# Tuning a nanobody against a DUF3224 protein

The target was a DUF3224 domain-containing protein from Alphaproteobacteria.

Target sequence: MPREIRYQLVFEGKASPDDDMGTRMNIEGEAILQPGTVDADVSAGSATARTVALVENDEFGGFSETGTIIFGGGSLSYASTGEGHLGESPDPKVQLGHVTFRIEGGTGIFTGATGFITSAFTVNEDARVRDSQSAVIFVA

Starting nanobody, numbered sequentially along the chain: QVQLVESGGALVQPGGSLRLSCAASGFTLSPYFVRWYRQAPGKEREWVAGMMWSADFTSYEDSVKGRFTISRDDARNTVYLQMNSLKPEDTAVYYCNVLFLRQYWGQGTQVTVSS

Predicted starting complex, target first:
């Protein structure tokens, strides 16, 4: 029977350029796994989950993303489905964005994973990203 | 309202120096990638230099490396392009560009390097 895994996590990360013109960005991020926020075999004793991603900006407020989320028990691979969007917020020093990720697979407990992650996030003056993610995942 | 205003363009002799400024209003420059472009008569606009100071990152087109330096002044919300050892081929209108939601361009400032 397929197993359903859900999470709600906040990742904090940082963007850095991957090219000379700033149209490709590397994102590295981390979420603190408080007790009970994920199943025990998802965390597998790790206090954190990590993200490593590559963002391609279309220079019109849209972007695409591919990446990996690494838990103690395994990893998820994902790609953006449709266009992500980064735009203004009521605070002129903060950008506000959203994107949906399709899960393309995984390792460990996430072998054969499918599902979606929704992301709503902010980018502040220091290029710090605060990313609220909600996930629905199916594994075999 | 987001605005970029370049200044500092002038006529200089070959081997001279000039500093261009790009002052921003309506937003804070520091988290964004700021770029300098130039366009010579009859040529396409070309990228010159870029900076994202929140990531401590600068980059330069090969022909200007060692001669041009991009820098910033956080208090004035301004990015500079220091141009040294200027050559006639540096003659162009210089534009500031920011990637914030979408591209924003200044109106340009004319640099002429001639005897």
């Amino acid at each position: 029977m397929p197993r359903e895994i859900r999470y709600q996590l906040v990742f904090e990360g940082k963007a850095s350029p991957d090219d000379d013109m700033g149209t490709r960005m590397n994102i590295e991020g981390e979420a603190i796994l408080q007790p009970g926020t994920v199943d025990a075999d998802v965390s597998a004793g790790s206090a954190t989950a990590r993200t490593v991603a590559l963002v391609e900006n279309d220079e019109f407020g849209g972007f695409s993303e591919t990446g990996t989320i690494i838990f103690g028990g395994g990893s998820l691979s994902y790609a953006s489905t449709g266009e992500g969007h980064l735009g203004e917020s009521p605070d002129p020093k903060v950008q506000l964005g959203h994107v949906t990720f399709r899960i393309e697979g995984g390792t460990g407990i996430f072998t054969g994973a499918t599902g979606f992650i929704t992301s709503a996030f902010t980018v502040n003056e220091d290029a710090r990203v605060r990313d609220s993610q909600s996930a629905v995942i199916f594994v075999a | 309202q987001v605005q970029l205003v370049e200044s500092g363009g002038a006529l200089v002799q070959p081997g001279g120096s000039l500093r261009l400024s790009c002052a921003a209003s309506g937003f804070t420059l520091s988290p964004y990638f700021v770029r300098w472009y130039r366009q010579a008569p009859g040529k396409e606009r070309e990228w010159v230099a870029g900076m994202m100071w929140s990531a401590d990152f600068t980059s330069y087109e090969d022909s200007v490396k060692g001669r041009f330096t991009i820098s910033r002044d956080d208090a004035r919300n301004t990015v500079y392009l220091q141009m040294n050892s200027l050559k006639p081929e540096d003659t162009a209108v210089y534009y500031c560009n920011v990637l914030f939601l979408r591209q924003y361009w200044g109106q340009g400032t004319q640099v002429t390097v001639s005897s």

Every structure and outcome here was computed, and none was measured.

## 1. P31F

The first candidate, P31F in CDR1, came out about level with the starting design in the prediction. The binder's Pro31 had rested against the target's Glu125, and phenylalanine also reached Lys93, Gln95 and Asn124. Touching more of this polar surface brought no evident benefit, so proline stayed.

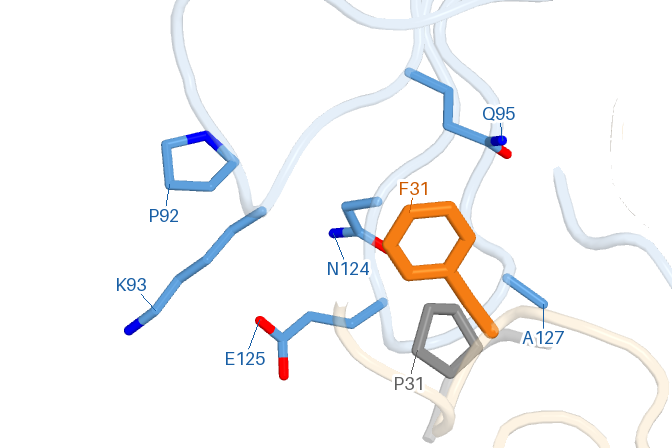
P31F near target Lys93, Gln95, Asn124 and Glu125, with the old side chain gray, the new one orange and target residues blue. Throughout, dashed lines are the polar contacts of just the one model drawn; some don't hold up in repeat predictions, and the text doesn't count them.

## 2. F57L

Swapping F57L in CDR2 gave a large predicted loss. The binder's Phe57 had lain against the target's Pro17, a favorable pairing of aromatic and proline rings. With leucine, the complex could not be modelled reliably, leaving no new contacts to interpret.

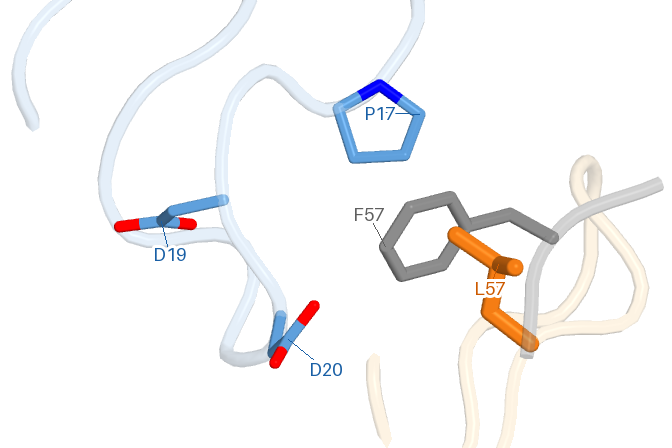
F57L beside target Pro17, Asp19 and Asp20.

## 3. Y32R and S54A

Together, Y32R and S54A came out ahead in the prediction and became the incumbent. In CDR1, Arg32 kept tyrosine's contact with the target's Gln95 and added a salt bridge to Glu88. In CDR2, Ala54 retained serine's contact with target Asp126, touched Ala127 and hydrogen-bonded through its backbone to Lys14. Its neighbor Ala55 also met target Ser16. Either the charge pairing or the closer CDR2 fit could have helped.

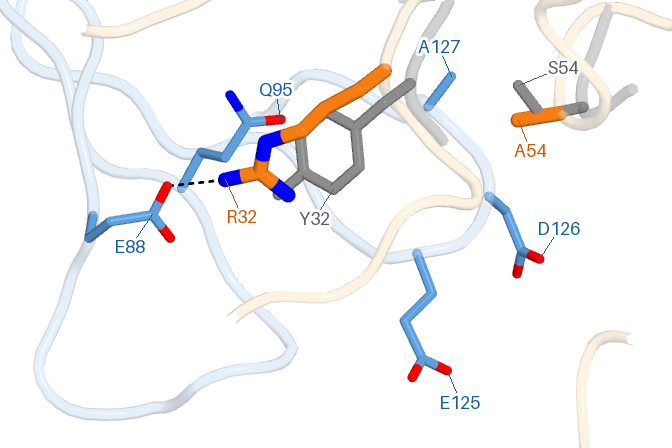
Y32R and S54A with target Glu88, Gln95, Asp126 and Ala127.

## 4. L101G and Q103S

The CDR3 swaps L101G and Q103S brought a predicted gain, and both were carried forward. Leucine had touched the target's Gly87, whereas Gly101 made a backbone hydrogen bond with Gly61. Ser103 gave up glutamine's packing against target Glu59 but kept their backbone bond, and the binder's Tyr104 gained a hydrogen bond to target Glu88. Smaller side chains may have let the loop settle against the target's main chain.

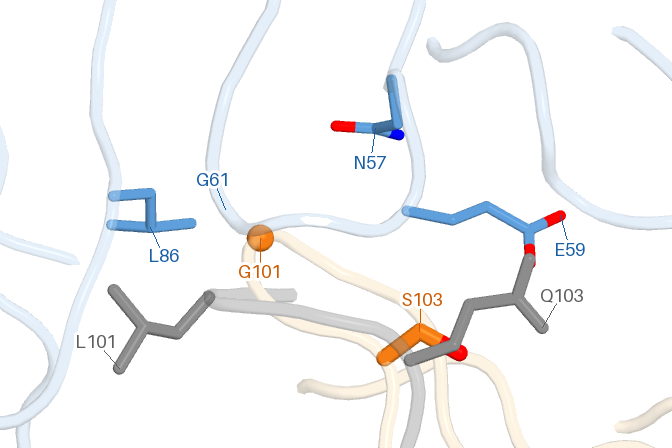
L101G and Q103S near target Glu59 and Gly61, with the old binder laid onto the new pose.

## 5. G26S and M52I

Pairing G26S with M52I left the candidate far behind the incumbent in the prediction. Gly26 in CDR1 had only grazed the target's Pro92, and serine found no lasting partner. In CDR2, Met52 had spanned target Pro17 and Met25, but isoleucine reached only Pro17. The binder's Arg35 also lost its packing against target Met21. Methionine's flexible reach probably mattered, though losing glycine could also have strained CDR1.

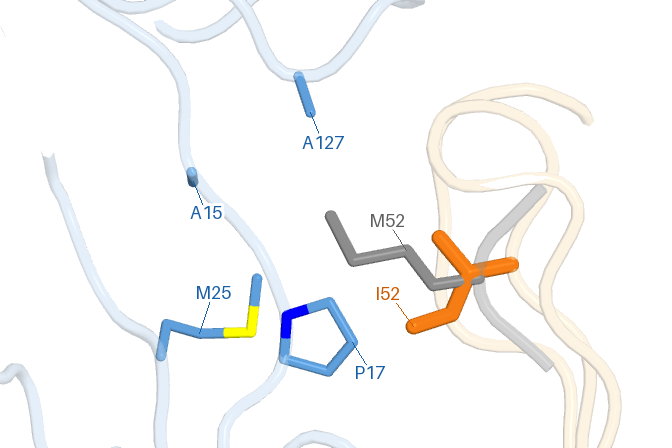
M52I with target Ala15, Pro17, Met25 and Ala127.

## 6. T28S and S30H

With T28S and S30H, the prediction was essentially unchanged, and the incumbent stayed. The contacts of these CDR1 positions were likewise preserved: residue 28 still touched the target's Glu125, and residue 30 still hydrogen-bonded to that glutamate's backbone.

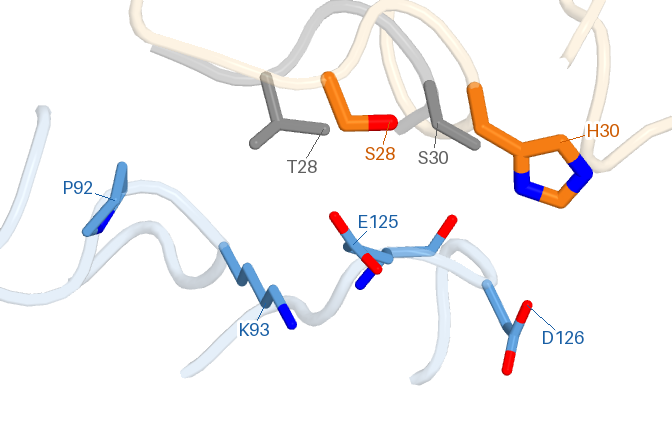
T28S and S30H near target Pro92, Lys93 and Glu125.

## 7. F100S

F100S, alone in CDR3, came out ahead in the prediction and made a new incumbent. Phenylalanine had leaned on the target's Gln95, while serine hydrogen-bonded to both Gln95 and Glu88, suggesting that this polar spot preferred a small hydroxyl to a greasy ring.

The binder's Tyr104 lost its bond to Glu88, but other contacts appeared. Binder Phe27 met target Glu88, Arg32 bonded to the backbone of target Pro92, and framework Tyr37 reached target Met21.

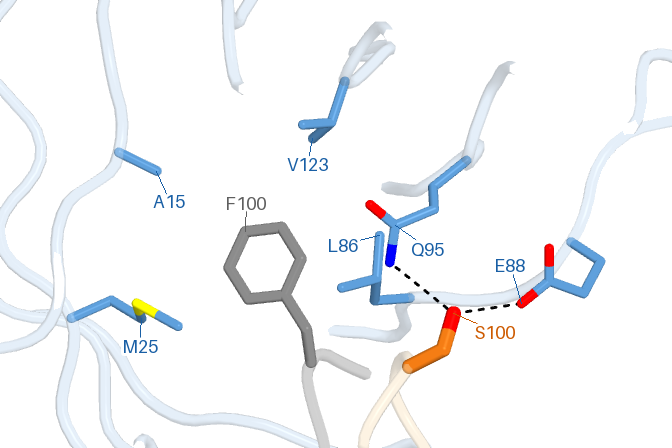
F100S with target Leu86, Glu88 and Gln95.

## 8. F33L and S103Y

A large predicted loss followed F33L with S103Y. In CDR1, Phe33 had covered the target's Pro17, Met21, Gly22 and Met25, while the binder's Ser103 had hydrogen-bonded to target Glu59. No trustworthy arrangement emerged for this candidate. Shrinking a central hydrophobic residue or crowding CDR3 could each have been responsible.

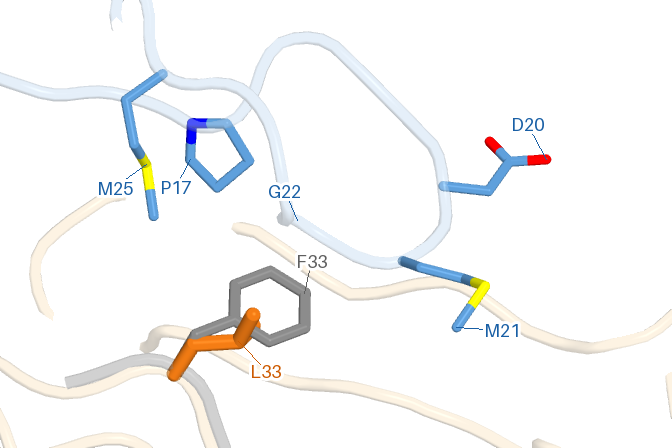
F33L with target Pro17, Met21, Gly22 and Met25.

## 9. S30A and F57L

The candidate carrying S30A and F57L came out behind in the prediction. Alanine lost serine's hydrogen bond to the backbone of target Glu125. Leucine kept phenylalanine's contact with target Pro17 but missed Asp20. The binder's Phe33 and Ala55 picked up target Asp20 and Pro17 respectively, while Tyr37 lost Met21. The earlier result for F57L made leucine the likelier cause.

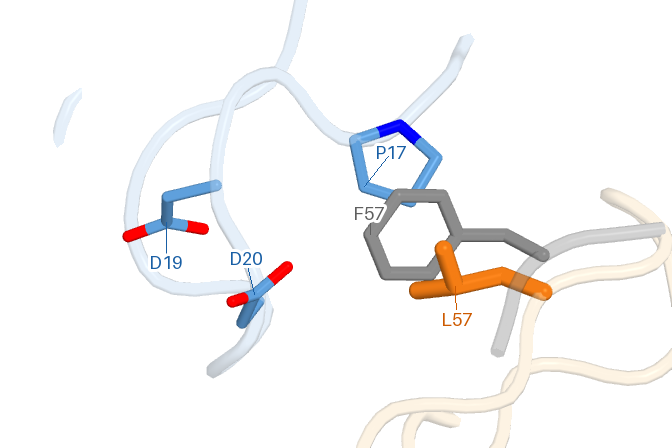
F57L with target Pro17, Asp19 and Asp20.

## 10. T28V and F57I

Combining T28V and F57I produced a large predicted loss. Valine preserved threonine's backbone bond with the target's Pro92 and its contact with Lys93. Isoleucine, like leucine, touched target Pro17 but not Asp20. That pointed toward the missing ring, although the swaps were not separated.

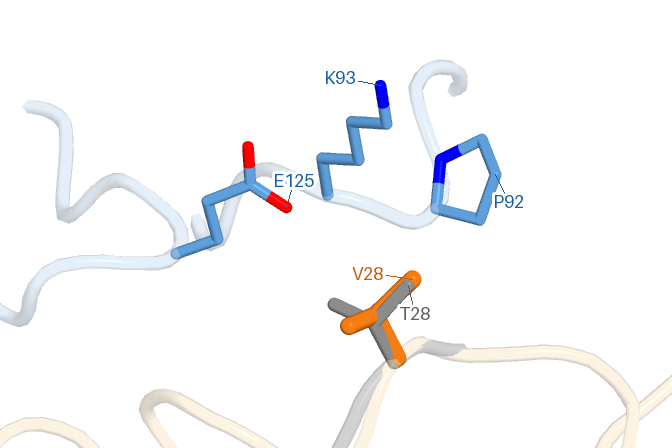
T28V with target Pro92, Lys93 and Glu125.

## 11. S30T

S30T yielded a predicted gain and joined the incumbent. The binder's Ser30 had touched the target's Glu125 and hydrogen-bonded to its backbone, yet threonine only brushed that residue. The contacts did not explain the gain, but they suggested that this hydrogen bond was dispensable.

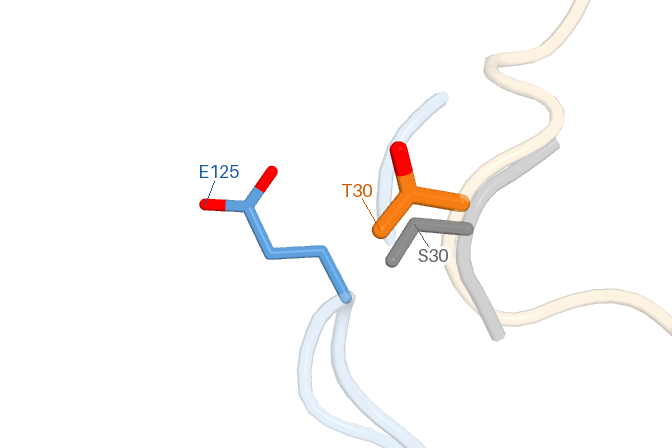
S30T beside target Glu125.

## 12. L99A

Trimming CDR3 with L99A put the candidate behind in the prediction. Leucine had fitted against the target's Thr23 and Glu59, whereas alanine scarcely reached Glu59. The binder's Thr28 and Arg32 lost bonds to the backbone of target Pro92, and Tyr37 lost Met21. New contacts from binder Phe33, Ser100 and Ser103 did not make up the difference, so leucine's bulk seemed to help seat the interface.

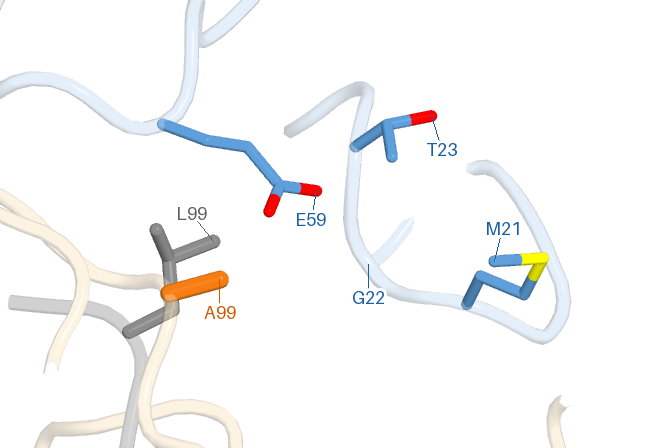
L99A with target Met21, Thr23 and Glu59.

## 13. G101K and S103N

G101K with S103N came out far behind in the prediction. Lysine kept the backbone bond with the target's Gly61 and touched Gly87, as leucine once had. Asparagine bonded to the backbone of target Glu59, but the pairing between the two main chains there disappeared. The binder's Arg35 also lost its salt bridge to Glu59, Phe27 left target Glu88, and Arg32 let go of Pro92. Added bulk in CDR3 may have shifted the whole fit.

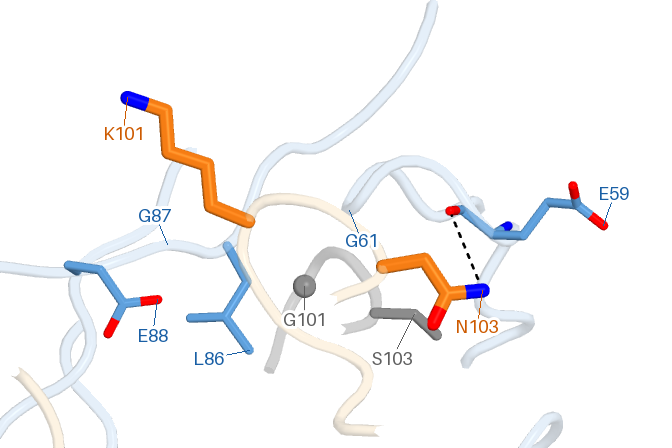
G101K and S103N with target Glu59, Gly61 and Gly87.

## 14. R35K and R102K

R35K and R102K together caused a large predicted loss, despite preserving charge. In CDR1, Lys35 kept the hydrogen bond to the backbone of target Met21 but lost the Glu59 salt bridge. In CDR3, Lys102 hardly met target Phe60, against which arginine had rested. Although CDR3 gained contacts with target Phe60, Leu86 and Glu88, binder Tyr37, Ala54 and Leu99 lost theirs with target Met21, Lys14 and Thr23. Arginine's broad, flat tip can bridge partners and lie against rings, which lysine probably could not reproduce.

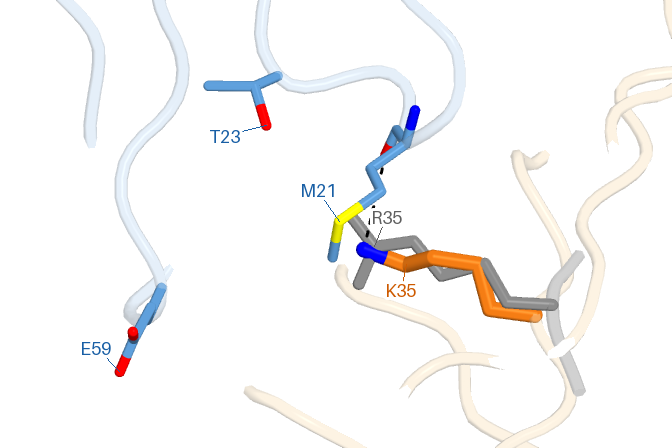
R35K with target Met21, Thr23 and Glu59.

## 15. F33Y and L99S

The prediction placed F33Y with L99S far behind the incumbent. Tyrosine kept phenylalanine's contacts and added a hydrogen bond to the backbone of target Asp20. Serine traded leucine's packing against target Thr23 and Glu59 for a bond to the Glu59 backbone. CDR3 gained contacts with target Leu86 and Glu88, but the binder's Arg35 lost its salt bridge, Tyr37 left target Met21 and Phe57 left Asp20. The result echoed L99A, though tyrosine may have contributed.

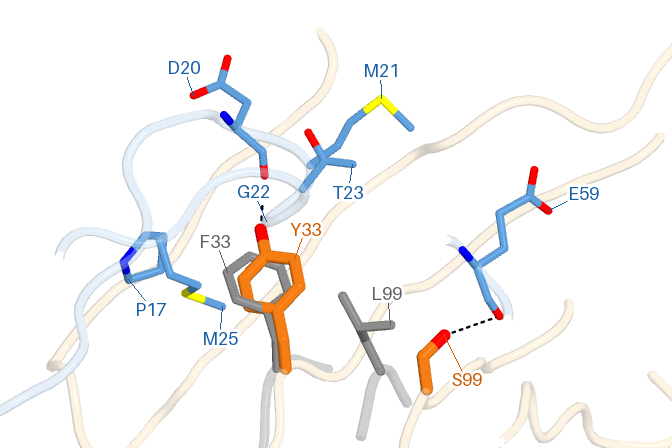
F33Y and L99S with target Pro17, Asp20, Thr23 and Glu59.

## 16. F57L

Made alone on the incumbent, F57L gave a large predicted loss. Leucine again held the target's Pro17 without reaching Asp20. The binder's Phe33 picked up Asp20, while Ala55 lost target Ser16. Phenylalanine's broad face apparently covered this patch better than a branched chain did.

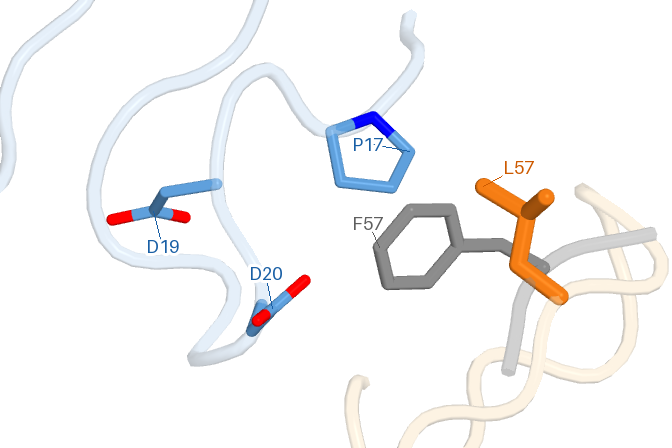
F57L next to target Pro17, Asp19 and Asp20.

## What the predictions favor

The best design was candidate 11, carrying S30T, Y32R, S54A, F100S, L101G and Q103S. It came out far ahead of the start in the prediction, with a confidently modelled interface.

Final sequence: QVQLVESGGALVQPGGSLRLSCAASGFTLTPRFVRWYRQAPGKEREWVAGMMWAADFTSYEDSVKGRFTISRDDARNTVYLQMNSLKPEDTAVYYCNVLSGRSYWGQGTQVTVSS

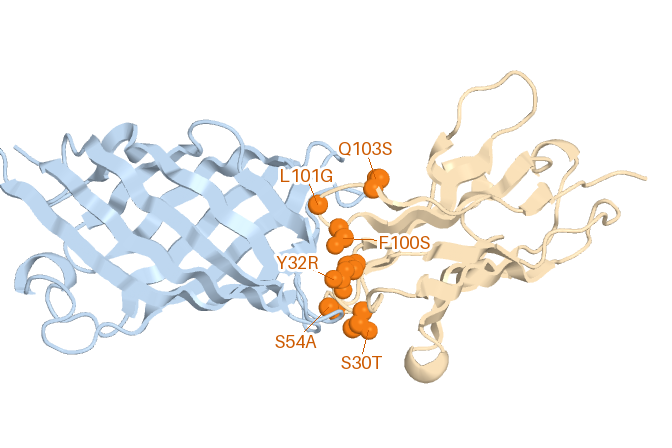
The final complex, with the target pale blue, the binder pale orange and side chains that differ from the start as orange spheres.

The predictions favored substantial hydrophobic side chains over the target's Pro17 to Met25 stretch: the binder's Phe33, Met52, Phe57 and Leu99, supported by framework Tyr37 and Trp47. Single swaps made the clearest case for the ring at 57 and the bulk at 99.

The target's acidic residues suited precisely placed polar partners, with binder Arg32 and Ser100 at Glu88 and Arg35 at Glu59. Small residues at binder positions 54, 101 and 103 accompanied backbone hydrogen bonds, and Arg102 lay against target Phe60, although these positions were only varied in pairs. Threonine was preferred at 30 for reasons that remained unclear.

The predictions argued against replacing Phe57 with a branched chain, shrinking Leu99 or restoring the ring at 100. Less certainly, they disfavored enlarging 101 and 103 or exchanging Arg35 and Arg102 for lysine. Extra contacts alone were no guarantee of a predicted gain.